# Varying an antibody Fv against HupF

HupF is a bacterial hydrogenase assembly protein. The site considered here spans several strands, their neighbouring loops, the N-terminus and one face of a C-terminal helix.

Target sequence: MCLSIPSQVVELHDDGNVTVDTMGVKRTVSCHLLDEALEIGDYVLIHIGFVMNKIDKAAALESLELYKEIVEKLEAEENA

Starting Fv: VH: EVTLKESGPALVKPTQTLTLTCTFSGFSLDEMFTAVGWIRQPPGKALEWLANILQKDYKVYNPSLKNRLTISKDTSKNQVVLTMTNMDPVDTATYYCARQADDTLTVWGQGTMVTVSS VL: DIQMTQSPSSLSASVGDRVTITCLASEDILNSLAWYQQKPGKAPKLLIYAAAFLASGVPSRFSGSGSGTDYTLTISSLQPEDFATYYCQQNWSEPLTFGGGTKVEIK

Modelled complex:
């Protein structure tokens, strides 16, 4: 059961790394596992510091919205 | 059912190289979003992550120990091997292998205690 | 490296008590936090992933909360089988790091 949060590429580096933004939080990860080129604005899934695959923007935004709804529900249940 | 089991020597002398084998079943290291990791725990102390190995033979090491660690796999035998050089009494610990799925350590082996002493 | 500071290091509690354990990350880890339970002589067992989600088979008395740098594990009504050591772990960036542990003992 995977709850992978999509990340958006915001910076490309010459060394095969990229900086991604996940809901406002940035980190630098490796693209060495990925067989395709990335562009700024692309959405990706990350595992253990590696970009695993690029995902469609509409799918990424839908996943981000679902994640936010789940977190809000869990917080509401805790406060009840 | 996912299982993992550690094997290796219980006693190692200072300066020797430790070799540990993790034999697992119920998953493949060729699967996306999965890895096998090694974690150790000195007696009565906290857990410390050592290394991960994942598909395409990609490896990640704890930077504080990377000069001493080598991780490798044999996918045909469902085994992962960790080698740690120049053992010292402070390296006395229980060593665990675990399946990492979606970034969490979902299934752990039972652990193997390694004592480093003369 | 992201440092995880866990508190308290130990606590004593009675069956039925509400227990709260805190984990502070040295930087924002965006809910990329797991909680593990470890009983003496046993391997750790995953309790909570992604800060708030229960692992399969974990009783509902366990809950996780928090965001950013501040995270909490709560046991709403402590049971005899809950006396154990609890560890948080961030999986936001390498190296993966654990908190120092919280030992929950019977009072």

Every structure below is a prediction, and every effect on binding is judged from a computed interface rather than measured. Antibody residues carry VH or VL and are numbered sequentially along each chain; residues with neither prefix belong to HupF. Each candidate is built from the template, the best design so far, and compared with it.

## VH Q55W / VL W92D

VH Q55 grazes L33 and M52, while VL W92 rests on T22, V25 and R27 and hydrogen-bonds to R27 through its backbone. Would this candidate bind better or worse than the template?

Far worse, by prediction. No reliable pose emerges, so contacts cannot apportion blame, though removing a broad aromatic surface is a plausible cost.

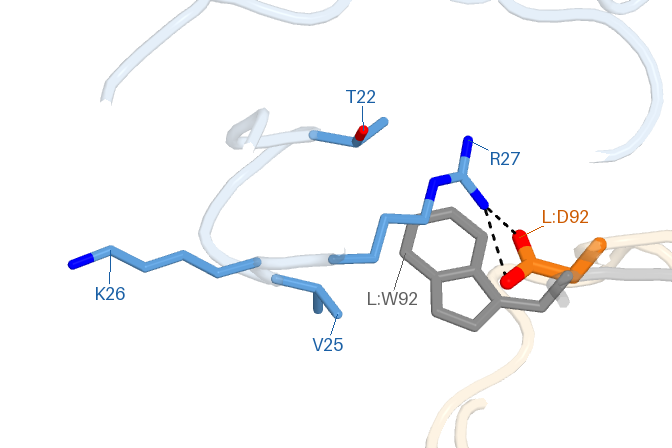
VL W92D near T22, V25, K26 and R27, with the old side chain gray, the new one orange and HupF residues blue. Dashes in these pictures mark polar contacts in a single prediction; the discussion ignores those that don't recur across predictions.

## VH Q100I

In CDR-H3, VH Q100 lies against I48. Does isoleucine make the Fv bind more tightly or more loosely?

More tightly, the model says, and the change is carried forward. VH I100 only brushes H47 and I48, but VH D103 now also packs against I48. A nonpolar neighbour may suit that hydrophobic residue better than an amide does.

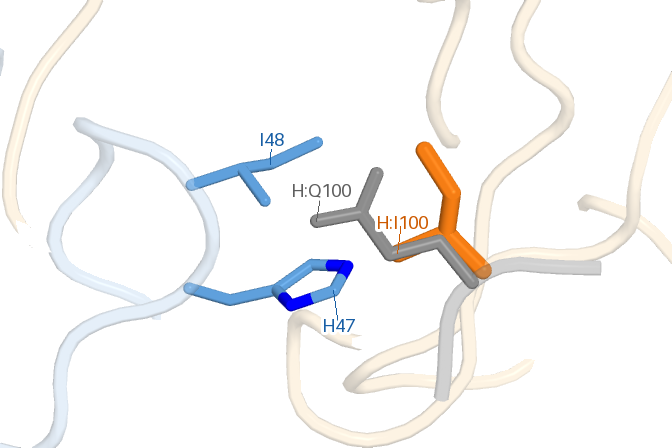
VH Q100I beside HupF H47 and I48.

## VH Y58R / VL W92F

VH Y58 contacts H32, L33 and F50 and hydrogen-bonds to the H32 backbone; VL W92 covers V25 and R27. Do these changes give better affinity?

No, predicted affinity is much poorer, and the Fv cannot be placed with confidence. A charge beside L33 and F50 could be responsible, as could the smaller ring over V25.

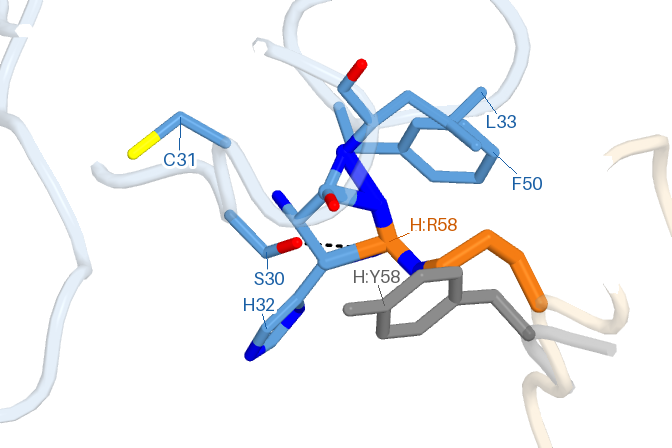
VH Y58R with HupF H32, L33 and F50.

## VL L30R / VL A52H

VL L30, in CDR-L1, sits on T22 and M23, and VL A52, in CDR-L2, just reaches L74. Does this pair improve or worsen binding?

It greatly worsens modelled binding, leaving no trustworthy pose. Both changes put larger, more polar groups beside hydrophobic residues, so either may be at fault.

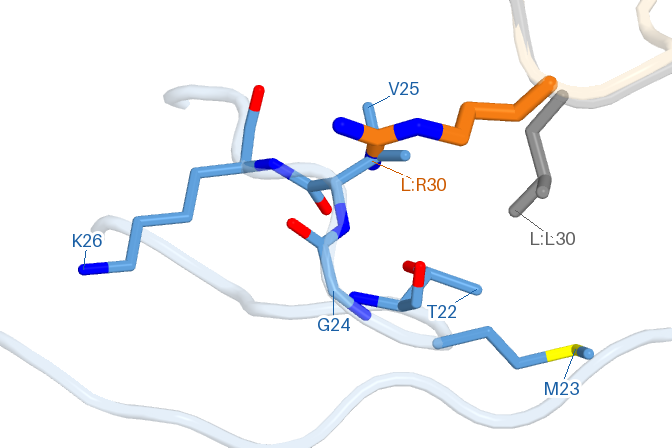
VL L30R, laid onto the template's pose, near HupF T22, M23 and V25.

## VH D102N

VH D102, in CDR-H3, skims M1, C2 and H47. With asparagine here, is the Fv a stronger or weaker binder?

Neither; it is predicted to be comparable, and the template stands. VH N102 settles against C2, but the charge at this position seems to matter little.

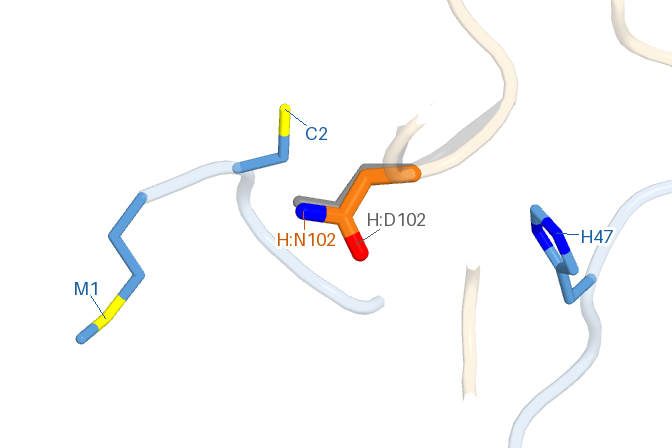
VH D102N near HupF M1, C2 and H47.

## VH V60Y

VH V60, in CDR-H2, touches F50. Is tyrosine a gain-of-affinity change?

No, computed affinity is about unchanged, so valine stays. The tyrosine finds no lasting contact with HupF, suggesting that this particular touch on F50 is dispensable.

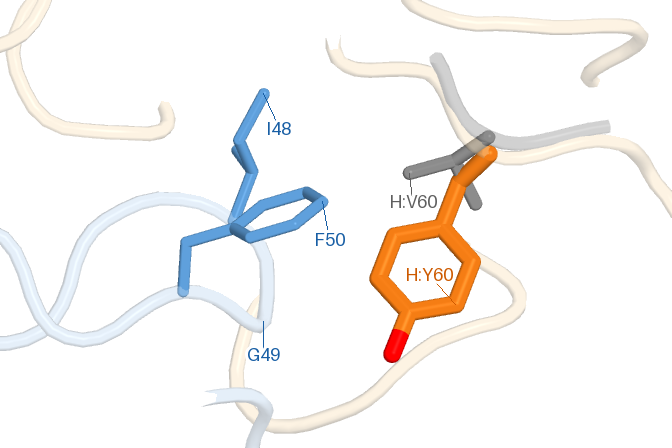
VH V60Y near HupF I48, G49 and F50.

## VL S93N/E94Y

In CDR-L3, VL S93 has no stable partner on HupF, and VL E94 grazes I48 and G49. Would the double change bind better or worse?

Better, by prediction, and both changes join the template. VL Y94 packs against I48 and G49 and hydrogen-bonds to the I48 backbone, while VL N93 brushes R27 and T28. The ring probably suits this uncharged loop better than a carboxylate, though neither change is tested alone. The gain comes despite VH M32 losing M52 and N53, and VH F33 losing L45.

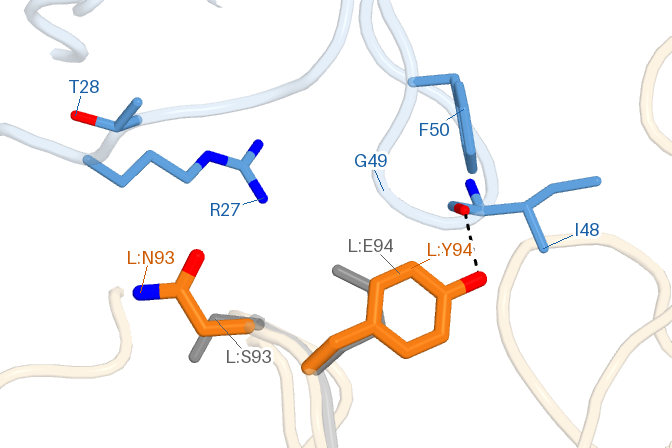
VL S93N/E94Y with HupF R27, T28, I48 and G49.

## VL N31I

VL N31, in CDR-L1, hydrogen-bonds to Y67. Does an isoleucine there hold HupF more tightly or more loosely?

More tightly in the model, and it is kept. VL I31 trades the hydrogen bond for packing against I5 and V71, a patch that apparently prefers a nonpolar partner. Elsewhere, VL L30 reaches I5, VL Y49 reaches L3 and VL T72 hydrogen-bonds to E78, while VL F53 leaves L74.

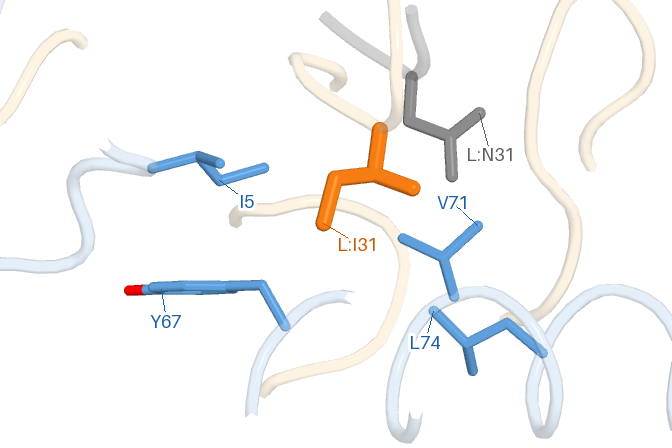
VL N31I among HupF I5, Y67, V71 and L74.

## VL F53M

VL F53, in CDR-L2, leans on L3 and I70. Does methionine give better affinity?

No, expected affinity is about equal, and phenylalanine remains. Methionine keeps only the L3 contact, so a flexible hydrophobic side chain seems sufficient here.

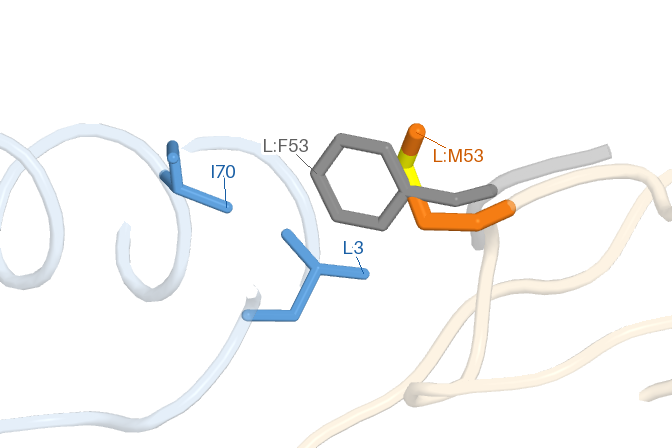
VL F53M beside HupF L3 and I70.

## VL Y49F

The framework residue VL Y49 contacts L3. Does removing its hydroxyl improve or worsen binding?

Neither; the prediction looks neutral, and the template is unchanged. The ring now meets M1 instead, and the hydroxyl appears to contribute little.

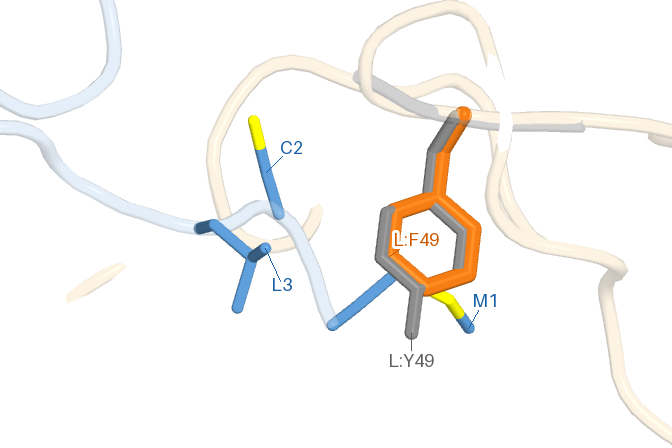
VL Y49F near HupF M1, C2 and L3.

## VH A35L/D102M

VH A35, in CDR-H1, lightly touches I48, as VH D102 does M1 and C2. Would two larger, nonpolar side chains make a stronger or weaker binder?

Neither; modelled binding is comparable, and the pair is set aside. Neither new residue holds a contact with HupF. VL N91 and VL L96 gain packing against I48, and VL Y94 against F50, perhaps offsetting the hydrogen bonds that VH D103 and VL Y94 lose to the I48 backbone.

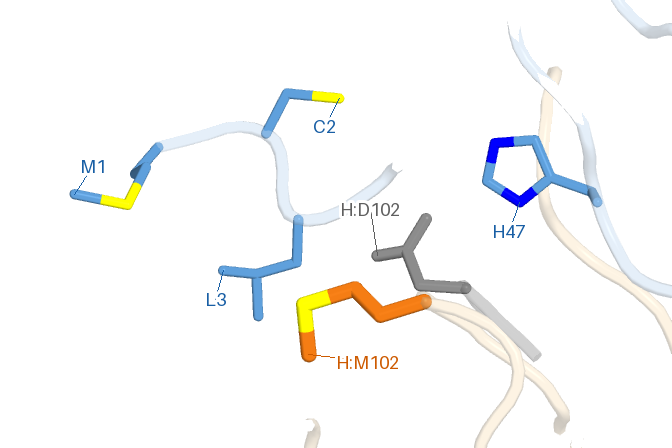
VH D102M near HupF M1, C2, L3 and H47.

## VH Q55I/Y58M

In CDR-H2, VH Q55 now rests on L33, while VH Y58 covers H32, L33 and F50 and bonds to the H32 backbone. Does this pair bring a gain in affinity?

Yes, predicted affinity improves, and this becomes the template. VH I55 spans L33 and M52, and VH M58 keeps the tyrosine's packing partners without its hydrogen bond. VH M32 regains M52, and the VH T34 backbone bonds to H47. Fuller hydrophobic coverage is the likely reason, but the credit belongs to the pair.

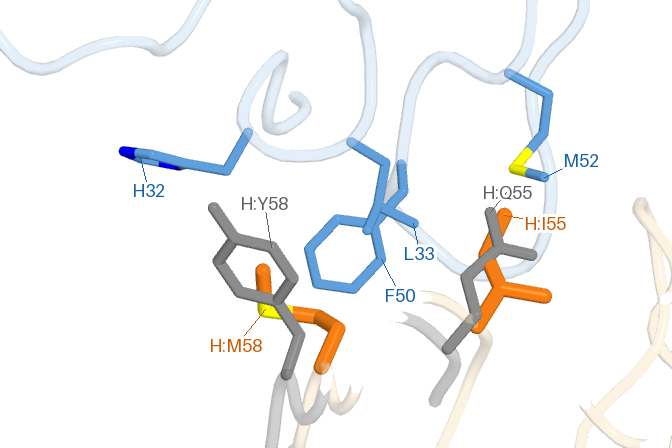
VH Q55I/Y58M against HupF H32, L33, F50 and M52.

## VH N52F

VH N52, also in CDR-H2, makes only glancing contact with I48. Would phenylalanine bind better or worse?

Worse, according to the model. The ring does pack against I48, but VH I100 loses its own packing there, VL Y94 loses its bond to the I48 backbone, and VL T72 its bond to E78. The added bulk may crowd a loop that is already well surrounded.

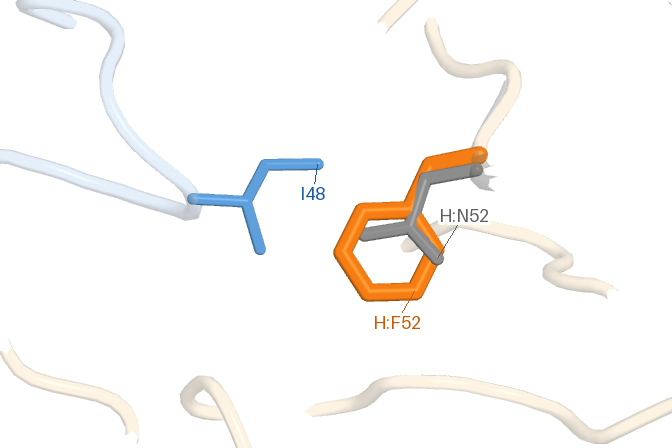
VH N52F beside HupF I48.

## VL W92D

VL W92, in CDR-L3, still lies across V25 and R27, its backbone bonded to R27. With aspartate as the only change, is binding tighter or looser?

Far looser, by prediction. VL D92 forms a salt bridge with R27, but the packing and backbone bond disappear. An ion pair apparently cannot replace them, and this change could by itself account for the result of VH Q55W / VL W92D.

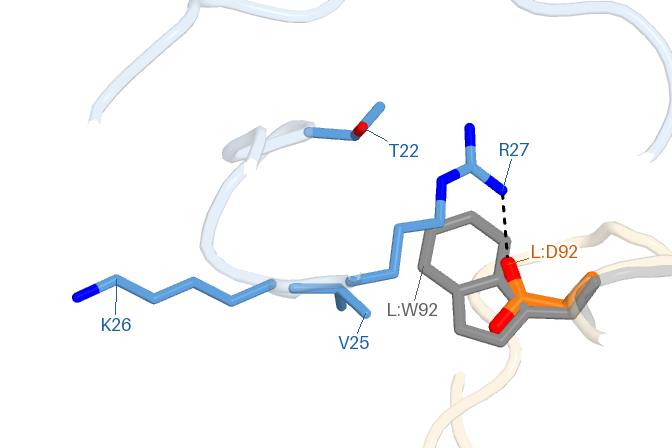
VL W92D with HupF T22, V25, K26 and R27.

## VH M58I/V60Q

VH M58 contacts H32, L33 and F50, and VH V60 also meets F50. Do these changes give better affinity than the template has?

No, computed affinity is much poorer. VH I58 keeps L33 and F50 but loses H32, while VH Q60 touches I48 and F50 and bonds to the I48 backbone. Despite some added packing elsewhere, VH F33 loses L45, VH I55 loses M52 and VH T34 loses its bond to H47. The VH loops may sit less well, through either change or both.

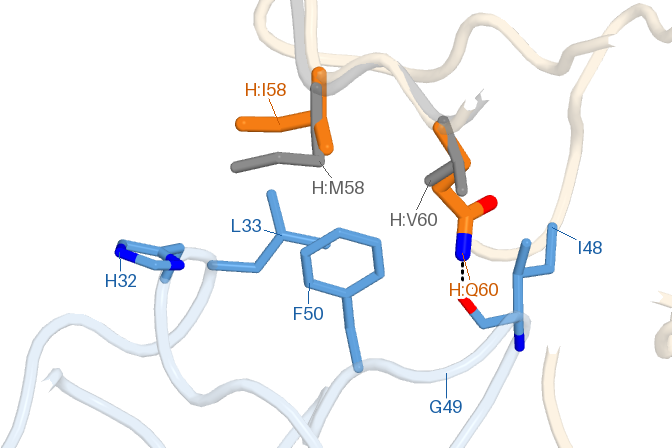
VH M58I/V60Q with HupF H32, L33, I48 and F50.

## VH D102N / VL W92D

VH D102 skims M1, C2 and L3, while VL W92 holds V25 and R27. Does changing them together improve or worsen binding?

It sharply worsens predicted binding. VH N102 makes no persistent contact, VL D92 again pairs with R27, and VL Y94 slips off G49. Since VH D102N alone looks neutral on an earlier template, the missing tryptophan is the likely cause.

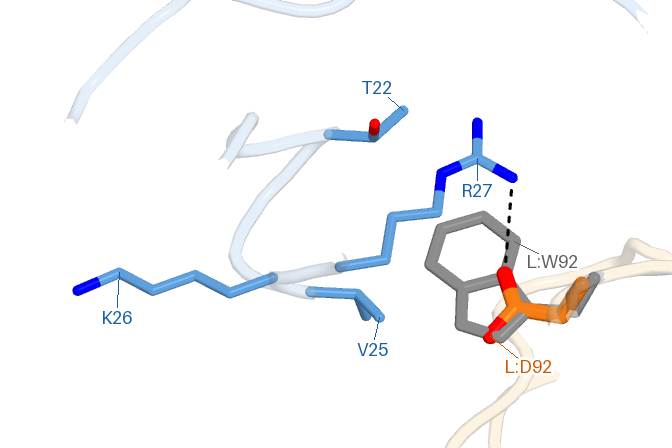
VL W92D in the paired candidate, near HupF T22, V25, K26 and R27.

## What HupF wants from a binder

The best design overall carries VH Q55I/Y58M/Q100I and VL N31I/S93N/E94Y. It has a confidently modelled interface and is predicted to bind far better than the starting Fv.

Final Fv: VH: EVTLKESGPALVKPTQTLTLTCTFSGFSLDEMFTAVGWIRQPPGKALEWLANILIKDMKVYNPSLKNRLTISKDTSKNQVVLTMTNMDPVDTATYYCARIADDTLTVWGQGTMVTVSS VL: DIQMTQSPSSLSASVGDRVTITCLASEDILISLAWYQQKPGKAPKLLIYAAAFLASGVPSRFSGSGSGTDYTLTISSLQPEDFATYYCQQNWNYPLTFGGGTKVEIK

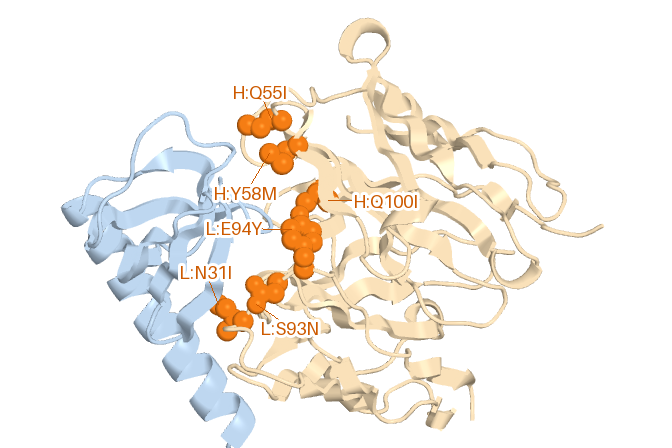
The final complex, with HupF pale blue, the Fv pale orange and side chains that differ from the start as orange spheres.

The predictions favor surrounding H47 and I48 with both packing and hydrogen bonds. Aliphatic VH I100 and aromatic VL Y94, introduced alongside VL N93, rest against I48, while VH T34, VH D103 and VL Y94 supply the bonds.

On either side, they favor nonpolar side chains: VH I55 and VH M58 together over L33, F50 and M52, and VL I31 against I5 and V71. The tryptophan at VL 92, lying over V25 and R27, is the clearest residue to preserve. There is more freedom at VH 102, and conservative changes at VL 49 and VL 53 look neutral.

The predictions argue against trading that tryptophan for a salt bridge or adding a bulky ring at VH 52. They also disfavor VH Y58R / VL W92F, VL L30R/A52H and VH M58I/V60Q, though only as pairs. On this surface, a new contact is best judged alongside the ones it displaces.